# Substitutions in a minibinder against 2-C-methyl-D-erythritol 4-phosphate cytidylyltransferase

The starting design was a 63-residue minibinder directed against 2-C-methyl-D-erythritol 4-phosphate cytidylyltransferase from Bacteroidota, an enzyme of isoprenoid biosynthesis. All structures and binding effects described here were computed, and none was measured.

Target sequence: MNSNLHYIVVAGGSGKRMQTSVPKQYLLLGKIPLIAVTINRLFEAFPEAKCTVVIAEKDQNHWNNASRFIKPEIVVNVAFGGPERFHSVKSALGFVGPNEIVAIHDAVRPLVSTDVLKNGFRVASNSGTAIPVVELCESLREIDGALSKHVDRSHYRLCQTPQFFKSELLLNAYRQSYLHNFTDDATVVEAAGHVIRLIEGNRENIKITTPADLAFAEALLTNTK

Starting design: MTITFDIPAEARDALMEAVREANIELYRRANADDPDGTYRPRLVFVARFNDDGSVRVELTLVD

Modelled complex:
């Protein structure tokens, strides 16, 4: 079976860090570096996918160590990131071929479900884009200076990754100049004039940003598949 | 140990497949000699495009 899926795993650039000397994507989740857990999870759904990981060049020793924990049959191409997430993704696009589905994923999201991966690939293959989202569980207030007002949260969703795109749409969209409101890949592609299709994400697919998040993810890994 | 060389862009996929095969063999040999898993060698593949469209490759054996 020929899979045309290409993962881009974003793990570097000038992004935020936990207050440790080790960047968070290289901290252990259980006994395995977080980024390796993430990459191994992605390949459970699509063992024949291609993978490009984007790292900060200064982190290459951390990456070298973490890569030992990736399944040996998984070949990962390394690209070096830039000052913003936009530039980091763009640095990997030279490795993206025609007629691929590209799934752009945060290295610190180890708990994406196989169902989300399969649905994202299918929907993007049919429609061009697929963005996993989950509902908000908390009430929202819109801020206006010192004031605030109620917002109907049923009109909003929280975006996750991987974000799936036909390669031609994604490559065209990344020819735009960087804008500060390009906070995810969906905003870049939408700004190029393409429709963003939403799919259901999974609540467990959190972005790990704190030590508490690591503890939560470790507990979930012992109880989920 | 790192070696650096240039390849044509169209050769990149074939080289990545060779690296996959090497990594599978490296893992098999290491696991046979040290099943506790303290020795985990891997070829790390890094690629950058040159201005002329060819690809600069760095292969690092991490052990």
């Amino acid at each position: 079976m020929n899979s045309n899926l290409h993962y881009i795993v974003v793990a570097g650039g000038s992004g935020k860090r936990m207050q440790t000397s080790v960047p968070k994507q290289y901290l252990l989740l259980g006994k395995i570096p977080l980024i390796a857990v993430t990459i191994n999870r992605l390949f459970e759904a699509f063992p024949e996918a291609k993978c490009t990981v984007v790292i900060a060049e200064k982190d290459q020793n951390h990456w070298n160590n973490a890569s030992r924990f990736i399944k040996p049959e998984i070949v990962v191409n390394v690209a070096f990131g830039g000052p913003e997430r936009f530039h980091s993704v763009k640095s990997a696009l030279g490795f993206v071929g025609p007629n691929e589905i590209v799934a752009i994923h945060d290295a610190v999201r180890p708990l994406v479900s196989t169902d989300v991966l399969k649905n994202g690939f299918r929907v993007a293959s049919n429609s061009g884009t697929a963005i996993p989202v989950v509902e908000l569980c908390e009430s929202l207030r819109e801020i206006d200076g010192a004031l605030s007002k109620h917002v109907d949260r049923s009109h909003y969703r929280l975006c996750q990754t991987p974000q799936f795109f036909k390669s031609e749409l994604l490559l065209n969209a990344y020819r735009q100049s960087y804008l500060h409101n390009f906070t995810d890949d969906a905003t870049v592609v939408e700004a190029a004039g393409h429709v963003i299709r939403l799919i259901e994400g999974n609540r467990e697919n959190i972005k790990i940003t704190t030590p508490a998040d690591l503890a939560f993810a470790e507990a979930l890994l012992t109880n989920t598949k | 140990m790192t070696i650096t060389f240039d390849i044509p862009a169209e050769a990149r996929d074939a080289l990545m497949e060779a690296v996959r095969e090497a990594n599978i063999e490296l893992y098999r040999r290491a696991n046979a000699d040290d099943p506790d898993g303290t020795y985990r060698p891997r070829l790390v593949f890094v690629a950058r495009f040159n201005d002329d469209g060819s690809v600069r490759v760095e292969l690092t054996l991490v052990d």

The binder's second strand lay along the target, with a main-chain hydrogen bond between binder Phe45 and target Val78. On this strand, Arg42 donated hydrogen bonds to the target's backbone, Val46 rested on target Val78 and Phe80, Arg48 formed a salt bridge with target Glu57, and Phe49 covered target Gly94 and Phe95. The binder's first helix met the target loop from Pro72 to Val75. Each variant was made from, and compared with, the best design so far, called the working design.

## 1. N23V + I24M + T60E

N23V + I24M + T60E was predicted to impair binding severely. Binder Ile24 had rested against target Pro72 and Glu73, while binder Asn23 and Thr60 only grazed target Pro72 and Asn64, respectively. The variant could not be placed reliably on the target, and the loss could not be assigned to one substitution.

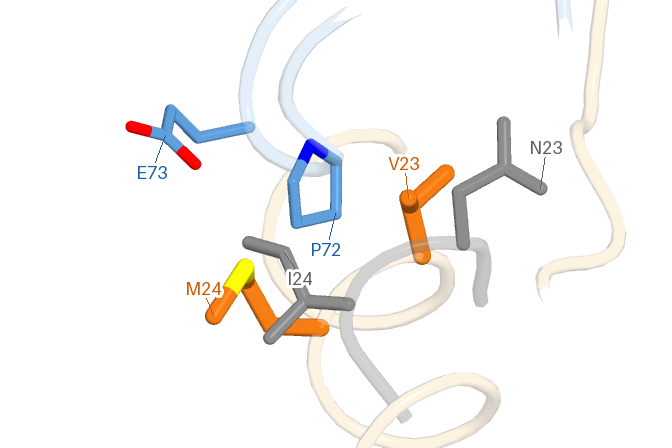
I24M and N23V beside target Pro72 and Glu73, with old side chains in gray, new ones in orange and target residues in blue. The close-ups each come from a single predicted structure, whose polar contacts are dashed; a bond that most other predictions lack is treated as absent in the text.

## 2. Y27W

Y27W left predicted binding essentially unchanged. Tryptophan lay against target Pro72 as tyrosine had, suggesting that either aromatic face could cover the proline ring. A main-chain hydrogen bond appeared between binder Ala47 and target Val78 without evident benefit, and Tyr27 was retained.

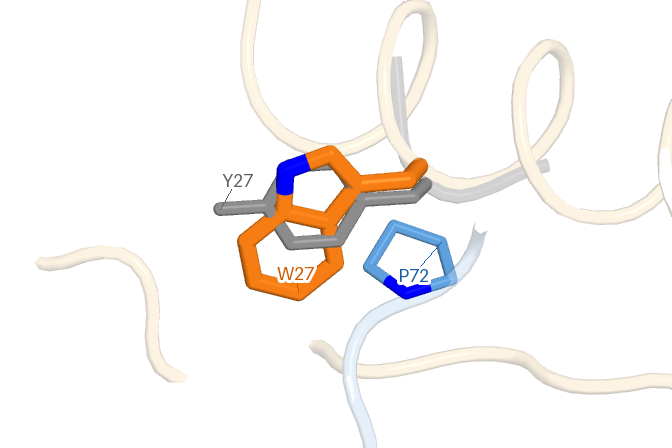
Y27W beside target Pro72.

## 3. I24Y + R40Q + R48L

For I24Y + R40Q + R48L, the predicted effect was strongly negative. No dependable binding mode emerged. The substitutions put a bulky ring where the binder met target Pro72 and Glu73, shortened the side chain beside target Arg68, and removed the charge paired with target Glu57. Any of these could have contributed.

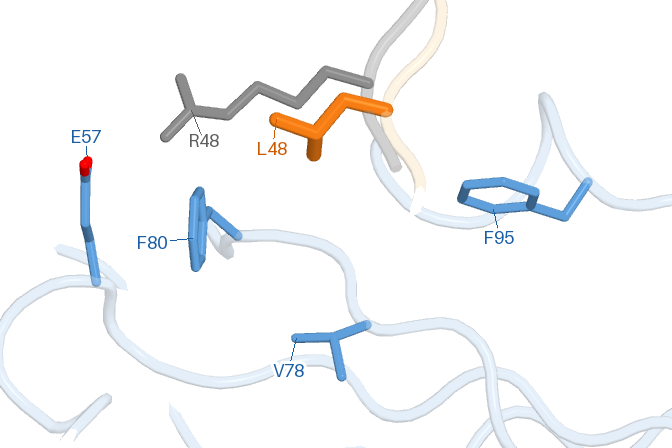
R48L with target Glu57, Val78, Phe80 and Phe95.

## 4. R40Q + A47K + D63E

The combination R40Q + A47K + D63E was predicted to impair binding. Binder Gln40 gained hydrogen bonds to the backbone of target Arg68 and Ile70, and binder Lys47 gained one to target Asn77. Binder Glu63, like the aspartate, hardly reached target Arg68, while binder Ile24 lost contact with target Pro72. New hydrogen bonds need not pay, since polar groups must shed water to form them, but the cause of the decline was unclear.

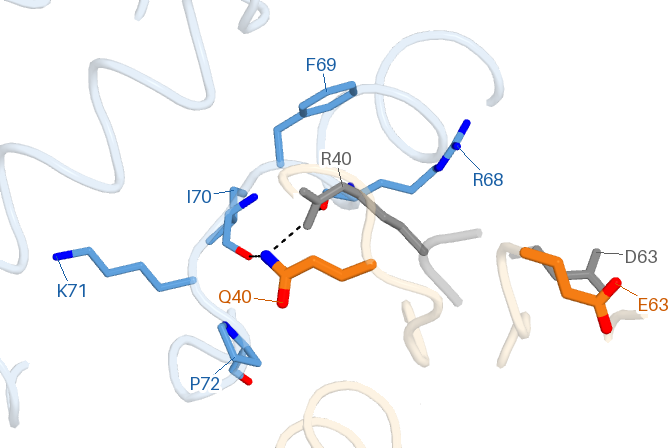
R40Q and D63E near the target segment from Arg68 to Pro72.

## 5. I24T + Y27H + R42M

A large loss of binding was predicted for I24T + Y27H + R42M, and the variant's position on the target became uncertain. Binder Arg42 had hydrogen-bonded to the backbone of target Ser67, Ile70 and Ile74, which the methionine side chain cannot do. This was a plausible cause, although the smaller, more polar residues at binder positions 24 and 27 may also have covered target Pro72 less well.

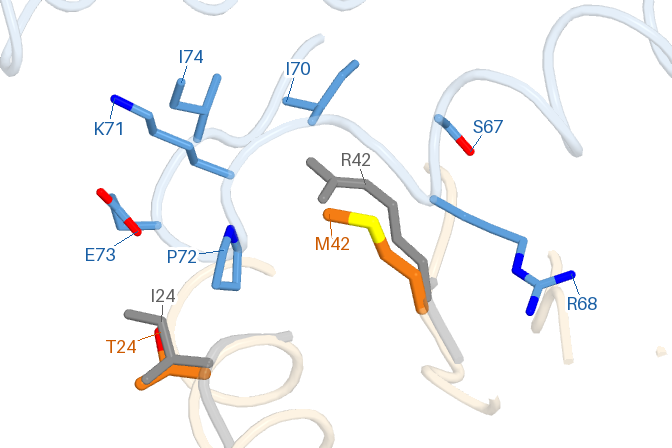
R42M and I24T along the target stretch from Ser67 to Ile74.

## 6. D13E

On its own, D13E was predicted to impair binding sharply. Binder Asp13 had made only glancing contact with target Lys50, and glutamate preserved its charge, yet the variant had no credible placement. The contacts did not explain this result.

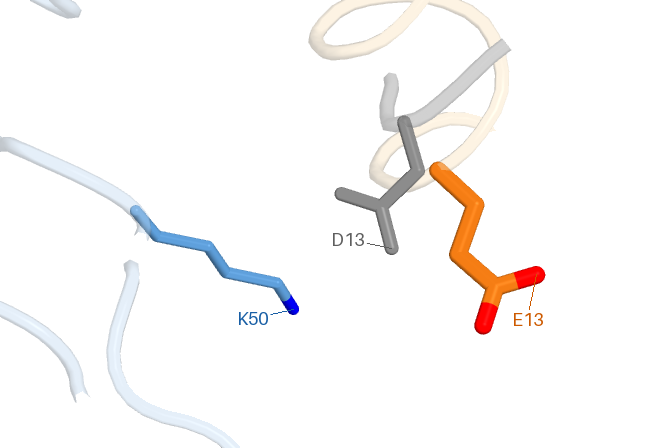
D13E near target Lys50, with the variant laid onto the earlier design's pose.

## 7. R20Y

The predicted effect of R20Y was strongly negative. Binder Arg20 had lain along target Glu73 and Val75 and hydrogen-bonded to the Glu73 backbone. With tyrosine, no trustworthy complex was obtained. A rigid, neutral ring probably could not replace a long, flexible cation beside this acidic residue.

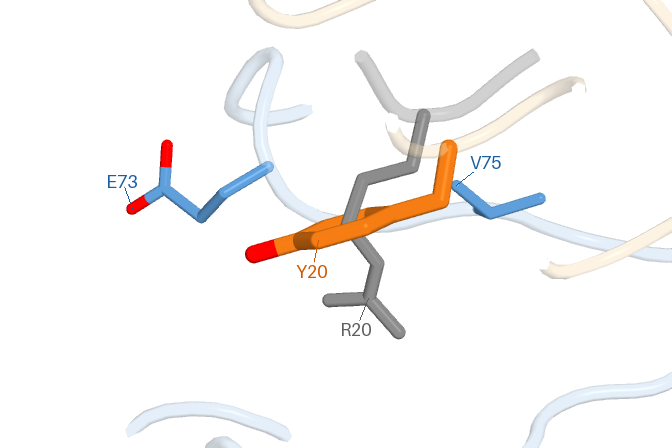
R20Y beside target Glu73 and Val75.

## 8. D13G + I24P + F49M

D13G + I24P + F49M was predicted to weaken binding greatly, and left no well-defined binding mode. Glycine and proline both tend to destabilize helices, and both entered the binder's first helix, the proline opposite target Pro72 and Glu73. Methionine also replaced the ring covering target Gly94 and Phe95. These effects could not be separated.

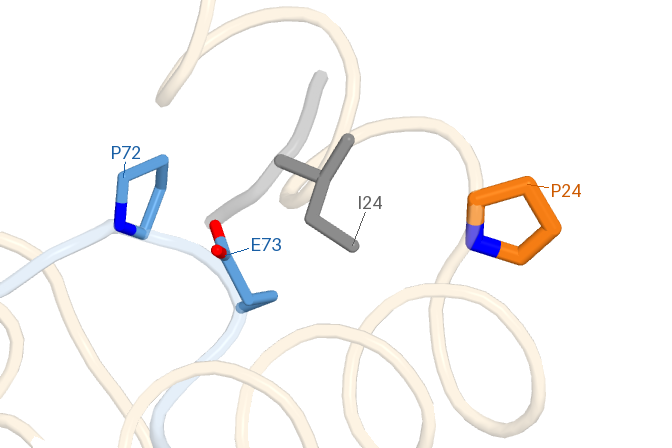
I24P near target Pro72 and Glu73, with the variant superimposed on the earlier design's pose.

## 9. R48V

R48V alone brought a large predicted impairment of binding. Binder Arg48 had both paired with target Glu57 and leaned on target Phe80, whereas the valine variant could not be positioned with confidence. Valine suits a strand but has neither charge nor reach, so those arginine contacts were probably important.

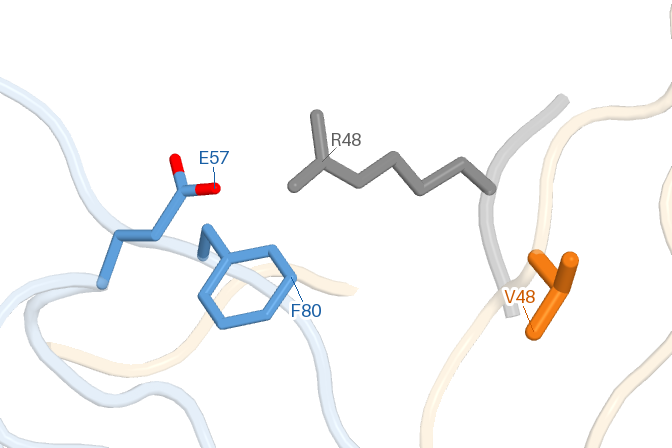
R48V near target Glu57 and Phe80, with the variant overlaid on the earlier design's pose.

## 10. R12Q + V46M + R48I

For R12Q + V46M + R48I, the predicted effect was negative. Binder Gln12 stayed against target Phe95 and added a hydrogen bond to target Asn77, while binder Met46 kept the valine's contacts and reached target Gln60. However, binder Ile48 lacked the salt bridge and only brushed target Phe80, and binder Arg40 left target Arg68. The decline was consistent with a need for Arg48, though this variant did not isolate it.

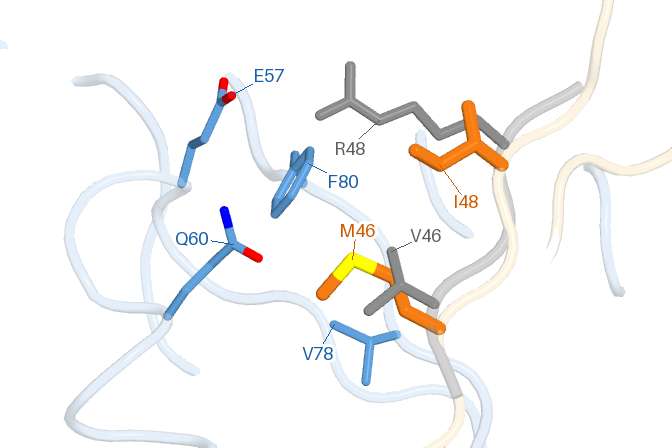
V46M and R48I with target Glu57, Gln60, Val78 and Phe80.

## 11. V62A

V62A was predicted to improve binding. Alanine, in the binder's third strand, touched target Asn64 and Arg68 just as valine had, while binder Ile24 lost contact with target Pro72. The smaller side chain may have let the strand sit more comfortably against the target helix, but the contacts offered no clear explanation. This variant became the working design.

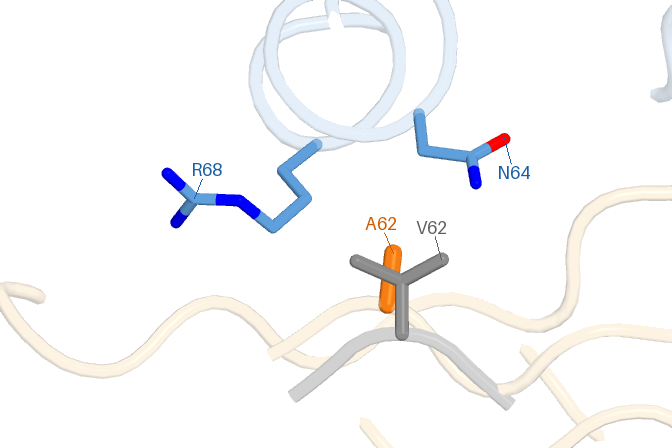
V62A beside target Asn64 and Arg68.

## 12. T38I

The predicted effect of T38I was negative. Binder Thr38, in a loop, had no steady partner, whereas isoleucine reached target Phe69, and binder Ile24 regained target Pro72. These apparently suitable nonpolar contacts did not account for the decline, and the working design kept threonine.

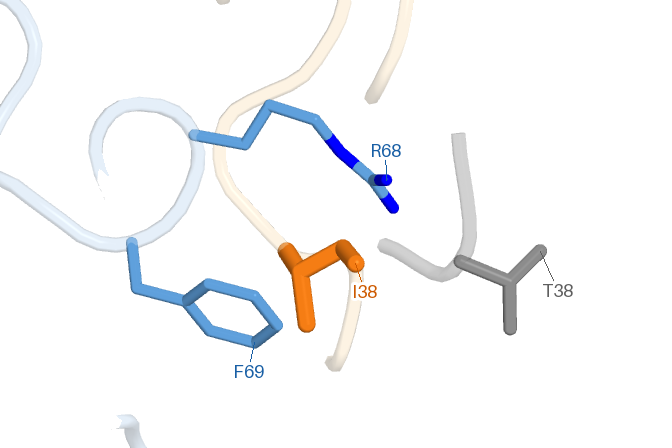
T38I near target Arg68 and Phe69, with the old binder laid onto the new pose.

## 13. R12Q + F45Y + F49I

R12Q + F45Y + F49I made no appreciable difference to predicted binding. Binder Gln12 still touched target Phe95 but lacked the hydrogen bond that Arg12 made to its backbone in the working design. Binder Tyr45 preserved the contacts with target Asn77 and Val78, and binder Ile49 still covered target Gly94 and Phe95. Opposing effects may have cancelled, and the variant was not adopted.

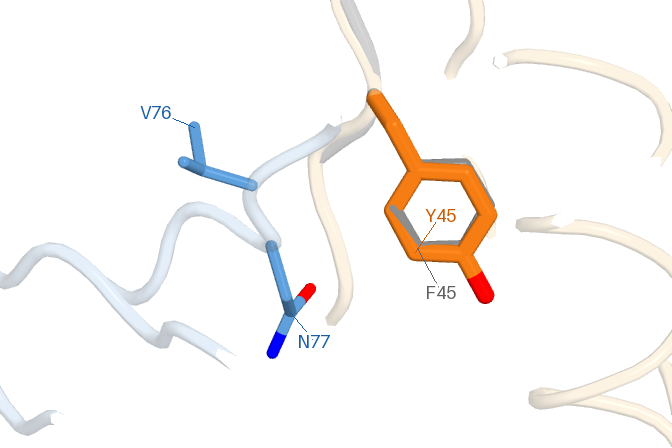
F45Y beside target Val76 and Asn77.

## 14. F45Y

Made alone, F45Y was predicted to improve binding. The tyrosine lay against target Val75, giving up the contact with target Asn77 and the main-chain hydrogen bond with target Val78. Binder Ile24 regained target Pro72, while binder Ala47 and Phe49 drew away from target Phe95 and Gly94, respectively. This suggested a small shift in seating, but did not explain the benefit, since the ring's contacts had not changed in variant 13. F45Y joined V62A in the working design.

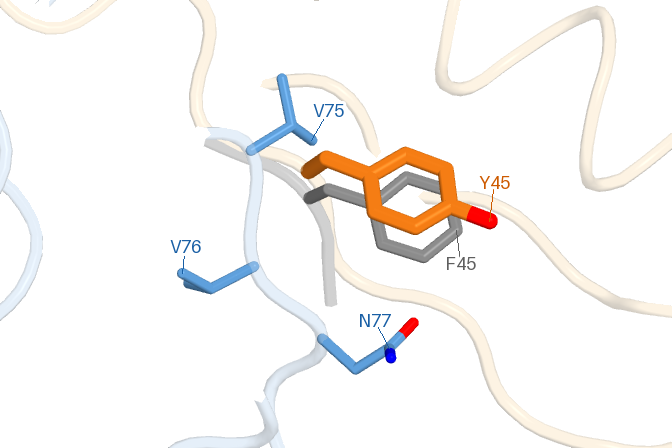
F45Y with target Val75, Val76 and Asn77.

## 15. T38I + R40Y + A47P

For T38I + R40Y + A47P, the predicted effect was positive. Binder Ile38 met target Phe69, and the neighboring Tyr39 now contacted target Arg68 and Phe69. Binder Arg40 had simply leaned on those two residues. Tyr40 instead lay against target Arg68 and Pro72, hydrogen-bonded to Arg68 through its main chain, and also bonded to the backbone of target Ile70. Binder Pro47 met target Asn77 and Phe95 more fully than alanine had, and binder Tyr45 returned to Asn77.

Replacing a cation beside target Arg68 may have eased repulsion and helped the loop settle. No single substitution could be credited, and T38I alone had been unfavorable in an earlier background. All three were carried forward.

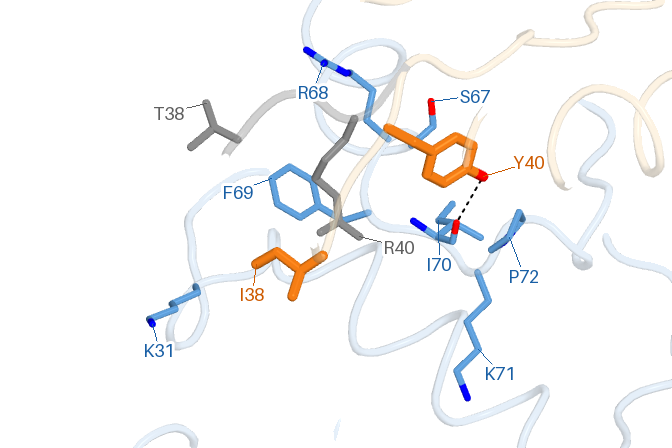
R40Y and T38I with target Lys31 and the segment from Ser67 to Pro72.

## 16. F49H

F49H was predicted to impair binding severely. Histidine still touched target Phe95 but lost target Gly94, which Phe49 had again covered in the working design. Binder Arg42 gained a hydrogen bond to the backbone of target Lys71, which did not compensate. Since isoleucine had been tolerated in variant 13, the histidine's polarity was a likely cause. Phe49 was retained.

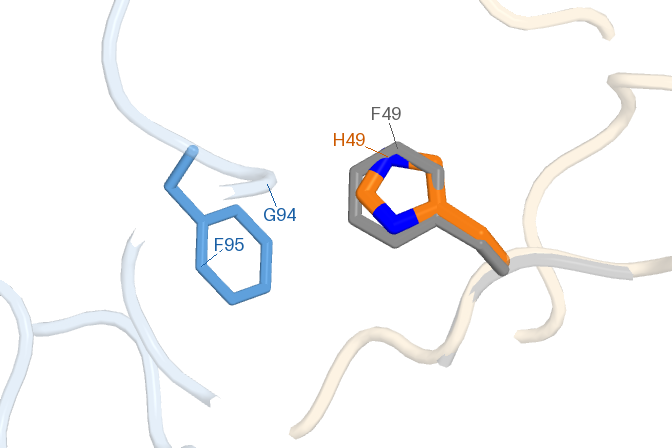
F49H beside target Gly94 and Phe95.

## The final design

The best design was variant 15, carrying T38I + R40Y + F45Y + A47P + V62A. It had a confidently modelled interface and was predicted to bind far better than the starting design.

Final design: MTITFDIPAEARDALMEAVREANIELYRRANADDPDGIYYPRLVYVPRFNDDGSVRVELTLAD

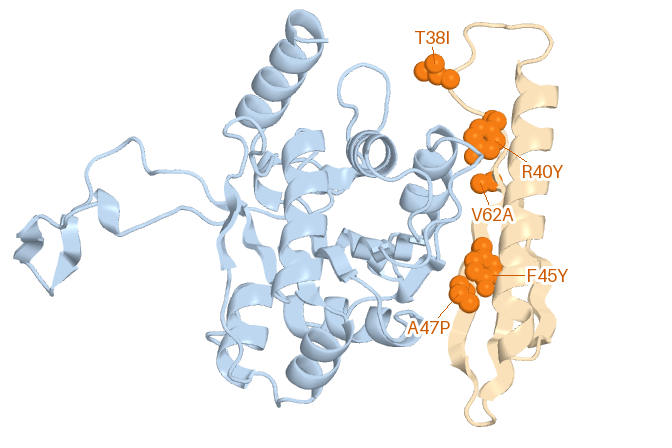
The final complex, with the target in pale blue, the binder in pale orange and side chains that differ from the start as orange spheres.

## What this target wants from a binder

The predictions favored arginine at binder position 20, beside target Glu73, and at position 48, between target Glu57 and Phe80. Binder Arg42 also anchored the target's backbone, although it was only replaced in combination. Nonpolar surfaces accompanied these anchors: binder Ile24 and an aromatic residue at 27 over target Pro72, binder Val46 on target Val78 and Phe80, and a hydrophobic residue at 49 over target Gly94 and Phe95.

Predicted gains came from a small side chain at binder position 62, tyrosine at 45, and Ile38, Tyr40 and Pro47 as a set, with the binder's loop lying against target Arg68 and Phe69. The predictions argued against short nonpolar residues at binder position 48, tyrosine at 20, histidine at 49 and, for unclear reasons, glutamate at 13. Every variant that replaced binder Ile24 was also predicted to bind far worse, though always with other substitutions present. Added contacts alone were not a reliable sign of better predicted binding.